A tryptophan on a strand is the most distinctive residue of this site: a broad aromatic surface on the target that much of the binder gathers around. The target is an Hfq-related domain-containing protein from Cyanophyceae, and the sequence shown may be only one domain of it. Proteins of the Hfq family are best known for binding RNA. The binder is a nanobody, a single antibody domain that reaches its target mainly through three loops, CDR1, CDR2 and CDR3. Numbering runs sequentially along each chain as shown, so it does not follow an antibody scheme.

Target sequence: MSTELDVKLPSFRQLQTLIQEESEVEIKLITNDLLVGKVRWQDNFCICLLDHYDQPTIVWKQAIVFLKPKP

Starting binder sequence: QVQLQESGGGLVQAGGSLRLSCAGSGRTFSRLYLAWFRQAPGKEREFVSSINPSGSLIVYRDSVKGRFTIARDNAANAVYLQMNSLKPEDTAVYYCAAADWETGSIYWGQGTQVTVSS

Folding the sequences together gives this model.
Amino acid sequence: MSTELDVKLPSFRQLQTLIQEESEVEIKLITNDLLVGKVRWQDNFCICLLDHYDQPTIVWKQAIVFLKPKP
Amino acid sequence: QVQLQESGGGLVQAGGSLRLSCAGSGRTFSRLYLAWFRQAPGKEREFVSSINPSGSLIVYRDSVKGRFTIARDNAANAVYLQMNSLKPEDTAVYYCAAADWETGSIYWGQGTQVTVSS
């Protein structure tokens, strides 16, 4: 049984759309921290989030409570 | 290319402690985002803990918070997981993972078995 996400999954595709649109997102971590930025890329386990200064943070997908596009 | 090798697993009684180590290779280890995952038989690999390059952002899954501590030693190219107050439900193969933000690559170790008897 695979532990990796399939790139054809709806959740993967929806996030890919946000990346392509350069949409800002809010990410809530299981630590209750809130991160804000634009998603630069994703893979099966990680998201690369850029802040307002284009500084990256890798976010492990299983550590995310939610990801929400900002209007 | 990064290679990762876990060690420190074993058999331990409930309430006991183990310290896992993950040795990394490569000149970029200090810039990698590091994590521990675990996988019990018949279950999907699950996130345990993570630490960013500077150590300023540390994450634990709720079920291990307060019992497990992640730490990194960039000079030694290593990441550690101190596991205290172990429970039978912690029984799993533990995997070290590293992510490179620049390339999007994820590297995995081979795993180390942890077995907690009641």

The tryptophan is the target's W60. In the starting model, the binder's A35 (CDR1), S50 (CDR2), and A97 and A99 (CDR3) all lie against it, as do the framework residues F37 and F47. Around this center, the binder's Y33 hydrogen-bonds through its side chain to the backbone of the target's P56 and covers T57 and I58. W101 in CDR3 rests on P56 and I58, and its backbone hydrogen-bonds to W41. I106 sits on D43, F45 and C46, while L57 in CDR2 touches L29. Structures and outcomes alike are computed, not measured: each binding call comes from interface scores on predicted structures. Each variant below is compared with the incumbent, the best design so far, which at first is the starting binder.

The first variant carries S50G and A98G. Together they are predicted to weaken binding to the target, by a large margin, so the incumbent stays. S50 is a CDR2 residue in contact with the target's W60; A98, in CDR3, only grazes that same tryptophan. The model finds no reliable placement for the variant, so its new contacts cannot be read. Glycine has no side chain to offer W60, which may matter at position 50, but the two replacements are not separated.

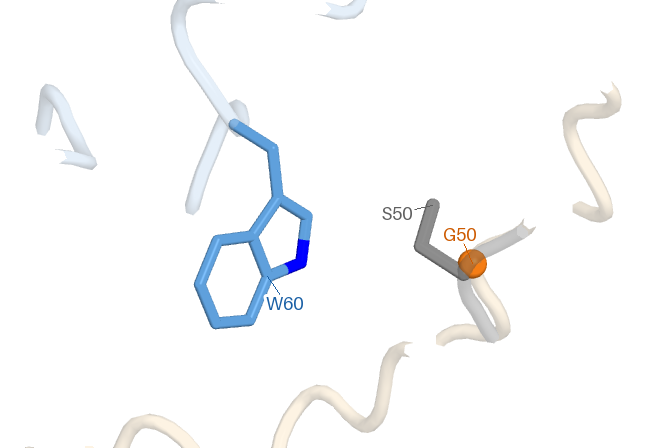
Close-up of S50G near the target's W60, with the old side chain in gray, the new one in orange and the target's residues in blue. Dashes in these pictures mark polar contacts in a single prediction; a bond that most other predictions lack is treated as absent in the text.

Next come Y33G and A99Y. Log entry: binder likely far looser than the incumbent, which is kept. Y33, in CDR1, gives up both its side-chain hydrogen bond to the backbone of P56 and its cover over T57 and I58, since glycine can supply neither. A99, in CDR3, is a small residue against W60, and tyrosine is far bulkier. Either change could plausibly hurt, and with no dependable pose the model cannot divide the blame.

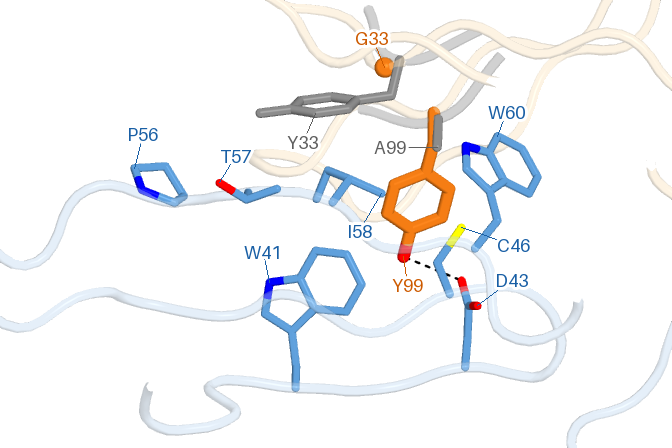
Close-up of Y33G and A99Y, with the target's W41, D43, C46, P56, T57, I58 and W60 drawn.

W101I and G104V both fall in CDR3. The modelled interaction between the target and this variant suffers, plainly though not drastically, and the incumbent stands. Before the change, W101 packs against the target's P56 and I58 and its backbone hydrogen-bonds to W41, while G104 makes only light contact with W41 and D43. Isoleucine and valine are both greasy and branched, but the variant has no trustworthy pose, so the contacts do not explain the loss.

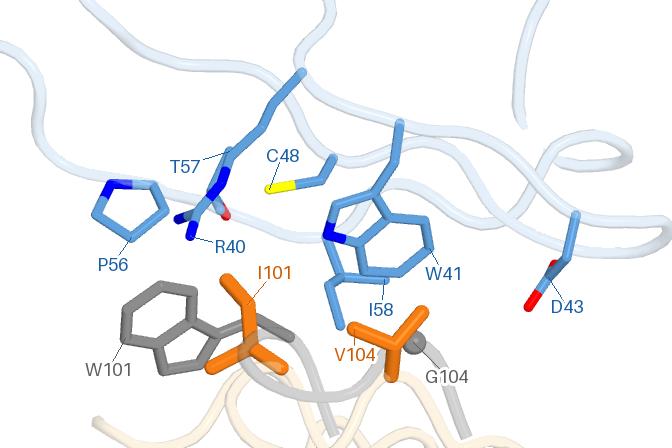
Close-up of W101I and G104V, with the target's R40, W41, D43, C48, P56, T57 and I58 drawn.

The following variant has A35H and G104K. Adding them to the binder should make binding much weaker, and the incumbent is unchanged. A35 is the small CDR1 residue lying against W60, and G104 is the lightly touching CDR3 glycine near W41 and D43. No settled pose emerges. Histidine is much larger than alanine, so crowding against W60 is a reasonable suspicion, but the lysine arrives at the same time and may share the fault.

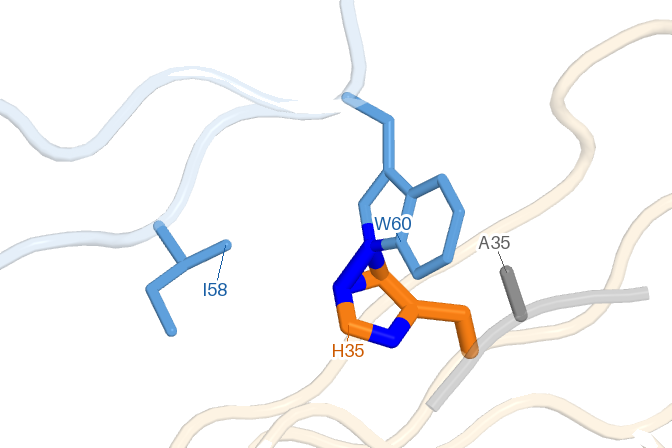
Close-up of A35H, with the target's I58 and W60 drawn.

Now S50N with D100V. The short version: likely much worse binding, with the incumbent retained. Position 50 is again the CDR2 serine against W60, and D100 is a CDR3 residue that merely brushes W41. Asparagine is polar like serine but larger, so the space beside W60 may be tight. The D100V replacement removes a negative charge as well, and without a reliable pose neither effect can be isolated.

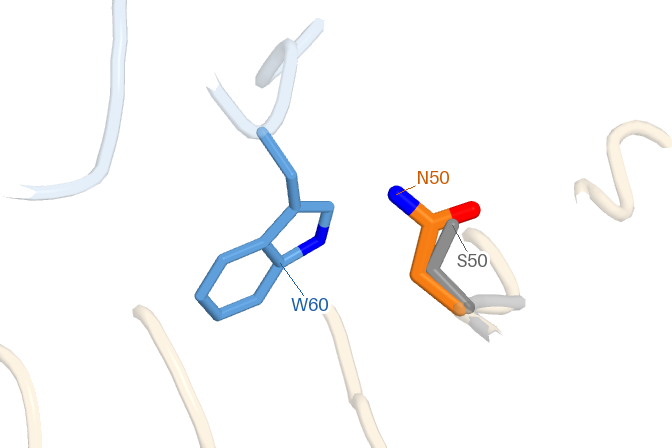
Close-up of S50N laid onto the earlier design's pose, with the target's W60 drawn.

A99T and G104A are two modest enlargements in CDR3. Together they are predicted to leave binding to the target about unchanged, and the incumbent is not replaced. T99 keeps the contact with W60 that A99 had and also reaches I58. A104 now packs against W41, where the glycine had only grazed it. The added contacts are small, which may be why they bring no predicted gain.

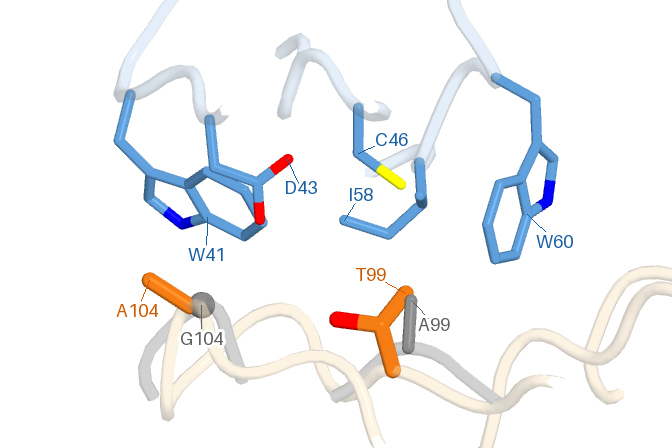
Close-up of A99T and G104A, with the target's W41, D43, C46, I58 and W60 drawn.

G104P and I106H also change CDR3. Log entry: binder likely tighter than the incumbent, so this variant becomes the new incumbent. P104 packs against W41, which G104 barely met. At position 106, isoleucine's packing on D43, F45 and C46 gives way to a histidine that hydrogen-bonds to D43 and still lies on F45. Elsewhere, W101 picks up a contact with the target's R40. A polar side chain suits the acidic D43 better than a greasy one, a likely part of the gain, though the proline comes with it.

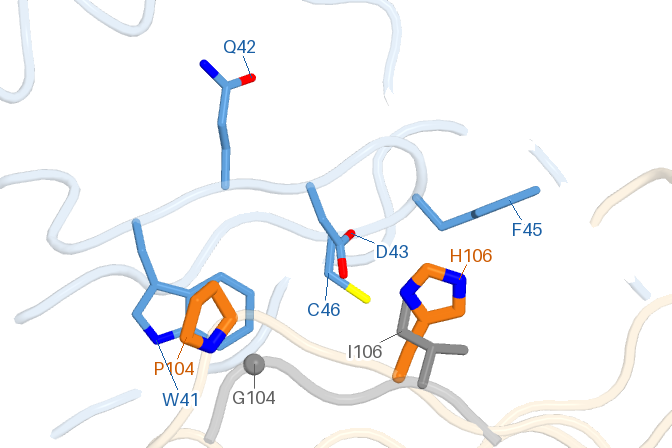
Close-up of G104P and I106H, with the target's W41, Q42, D43, F45 and C46 drawn.

W101P stands alone, so its effect is isolated. The modelled interaction between the target and this variant benefits, and it is carried forward as the incumbent. The CDR3 tryptophan had packed on R40, P56 and I58, with a backbone hydrogen bond to W41. The proline keeps P56 and I58 but loses the R40 contact and the hydrogen bond, and L57 in CDR2 no longer packs on L29. By contacts alone this looks like a retreat, so they do not explain the improvement.

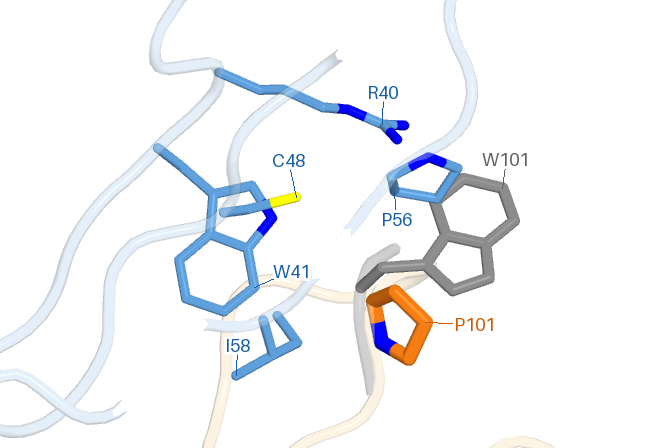
Close-up of W101P, with the target's R40, W41, C48, P56 and I58 drawn.

A35L and A98W enlarge two alanines, one in CDR1 and one in CDR3. Adding them to the binder should make binding much weaker, and the incumbent holds. A35 lies directly on W60, and A98 just touches it. Leucine is greasy, as the target's tryptophan might seem to invite, but both new side chains are much larger than alanine, and too much bulk beside W60 is the likeliest reading. The pose is unreliable, and the two replacements cannot be told apart.

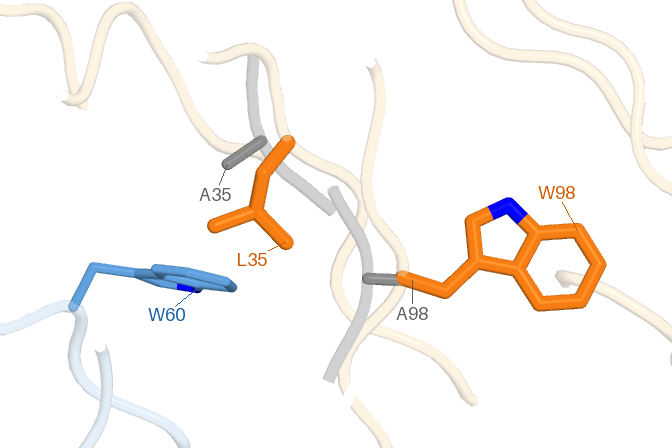
Close-up of A35L and A98W, with the target's W60 drawn.

L57W in CDR2 is paired with H106T in CDR3. The short version: likely better binding, and the pair enters the incumbent. L57 had been only grazing L29 and D33; W57 packs on the target's L29, L35 and T57 and hydrogen-bonds to D33. At 106, histidine's hydrogen bond to D43 is replaced by two from threonine, one from its backbone and one from its side chain, along with packing on W60, while the contact with F45 goes. P101 also regains a backbone hydrogen bond to W41. Tryptophan is large, greasy and able to hydrogen-bond, which fits this mixed patch, but the credit is shared.

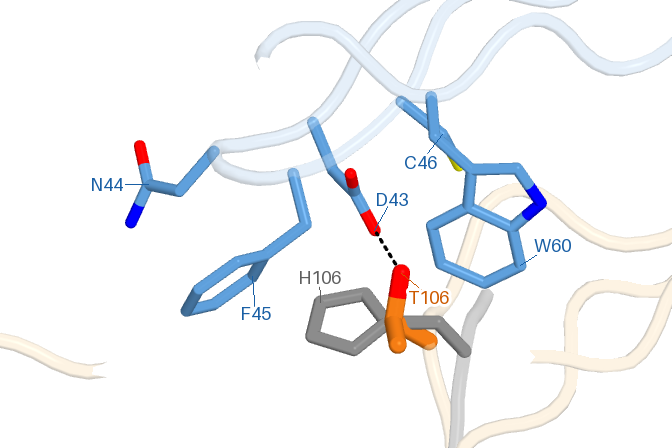
Close-up of H106T, with the target's D43, N44, F45, C46 and W60 drawn.

P101A and T103S are both CDR3 replacements. Together they are predicted to weaken binding to the target, and the incumbent stays. A101 retains everything listed for P101: the backbone hydrogen bond to W41 and the packing on P56 and I58. S103, like T103, hardly meets W41. The visible loss is at a distance, where W57 no longer hydrogen-bonds to D33. Both new side chains are smaller, but the local contacts do not account for the drop.

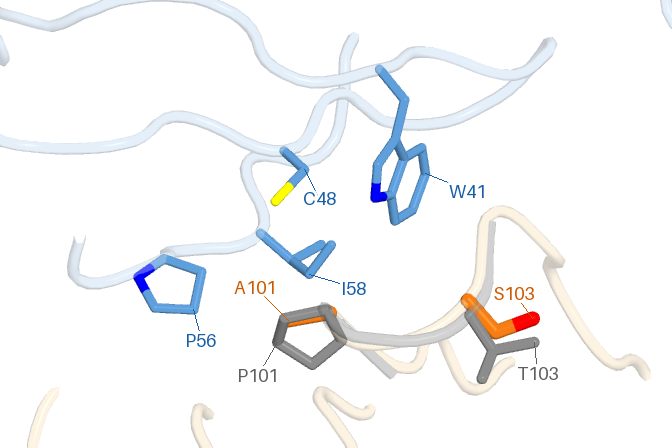
Close-up of P101A and T103S, with the target's W41, C48, P56 and I58 drawn.

Y33I and S105N return to the CDR1 tyrosine and add a change in CDR3. Log entry: binder likely far looser than the incumbent, which remains. Isoleucine is greasy enough to sit near I58 but has no polar group to replace the side-chain hydrogen bond to the backbone of P56, a probable part of the cost. S105 had only skimmed W41 and D43. The model gives no dependable pose, and the asparagine may contribute.

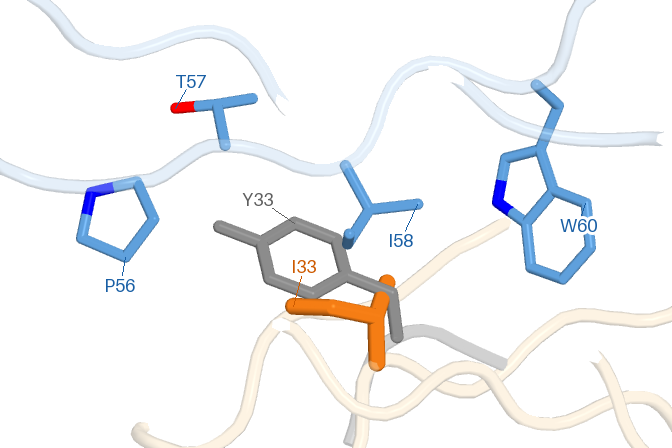
Close-up of Y33I, with the target's P56, T57, I58 and W60 drawn.

Y33N tests position 33 by itself. The modelled interaction between the target and this variant suffers, clearly but not severely, and the incumbent is kept. Here the new contacts can be read: N33 packs on I58 and hydrogen-bonds to W60, but the bond to P56 and the packing on T57 are gone. Asparagine is polar but much smaller than tyrosine and not aromatic, so it probably covers too little of the surface.

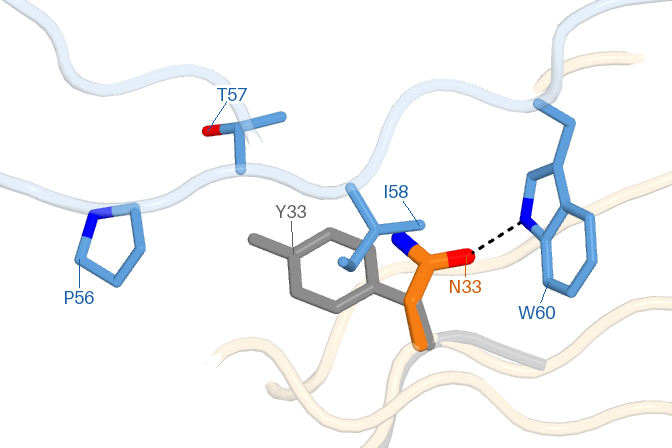
Close-up of Y33N, with the target's P56, T57, I58 and W60 drawn.

Y33E is combined with P104L. Adding them to the binder should make binding much weaker, so the incumbent is unchanged. The first puts a negative charge in place of an aromatic ring beside P56, T57 and I58; the second replaces the CDR3 proline that packs on W41. A charge facing this largely uncharged patch is a plausible problem, but with no reliable pose and two replacements, the share of each stays open.

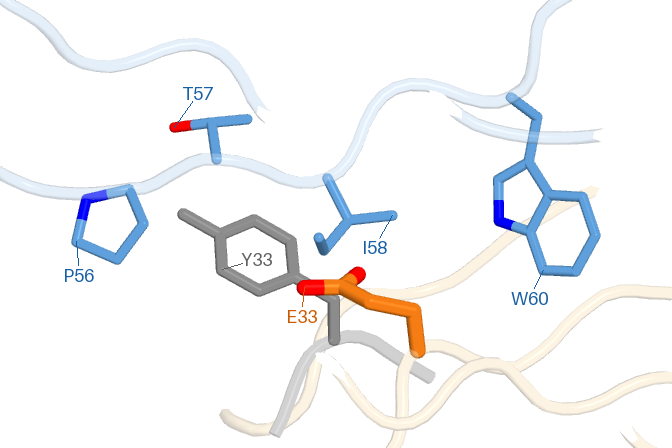
Close-up of Y33E, with the target's P56, T57, I58 and W60 drawn.

P104M changes only position 104. The short version: likely worse binding, with the incumbent retained. M104 still packs on W41, so the local contact survives. What disappears lies nearby in CDR3: the backbone hydrogen bonds from P101 to W41 and from T106 to D43, and T106's packing on W60. Methionine is longer and more flexible than proline, and the loop may settle less favorably around it.

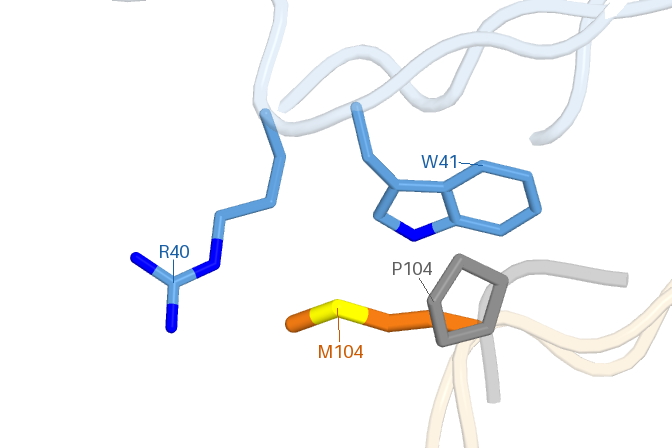
Close-up of P104M, with the target's R40 and W41 drawn.

Y33D, again a single replacement, is predicted to weaken binding to the target, and the incumbent stays in place. D33 keeps only the packing on I58; the hydrogen bond to P56 and the contact with T57 are both lost. Aspartate is small and charged where tyrosine was large and aromatic, which likely explains the decline.

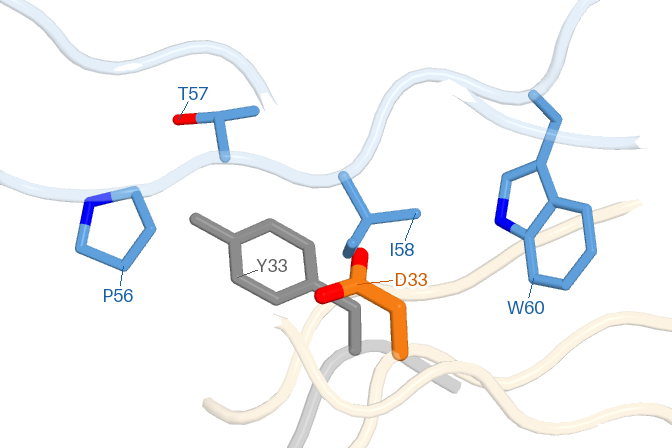
Close-up of Y33D, with the target's P56, T57, I58 and W60 drawn.

The overall best is therefore the variant that joined L57W and H106T to the earlier G104P and W101P. Relative to the start it carries L57W, W101P, G104P and I106T, and it is predicted to bind far better than the starting binder, with a confidently modelled interface.

Final binder sequence: QVQLQESGGGLVQAGGSLRLSCAGSGRTFSRLYLAWFRQAPGKEREFVSSINPSGSWIVYRDSVKGRFTIARDNAANAVYLQMNSLKPEDTAVYYCAAADPETPSTYWGQGTQVTVSS

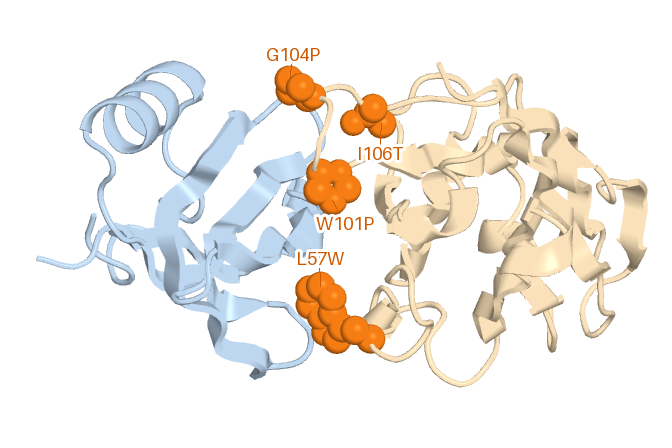
The whole final complex, with the target in pale blue, the binder in pale orange, and the side chains that differ from the start as orange spheres.

What does this target want from a binder? Around W60, the predictions favor small side chains: alanine at 35 and serine at 50. Every replacement tried at those two positions falls far behind, though always with a partner. Position 99 also suits a small residue; threonine is tolerated there, while tyrosine fails alongside the loss of Y33. Position 33 gives the firmest lesson. It wants tyrosine, which combines a broad aromatic face for T57 and I58 with a polar group that bonds to the backbone of P56. Glycine, isoleucine, asparagine, glutamate and aspartate all do worse, two of them as lone replacements.

At 57, a large aromatic that can also hydrogen-bond, tryptophan, is favored beside L29, L35 and D33. At 106, a polar side chain suits D43, with threonine in the best design; both of these gains came in pairs, so they are less certain. Proline is favored at 101, where it beats tryptophan directly, and at 104, where it beats methionine directly. The framework residues F37, R45, F47 and W108 also carry part of the interface, but none was varied, so the sensible course is to leave them alone. The things to avoid are bulk pressed against W60, small or charged substitutes for Y33, and flexible or charged residues at 104, the lysine there being the less certain case because it was never tried alone.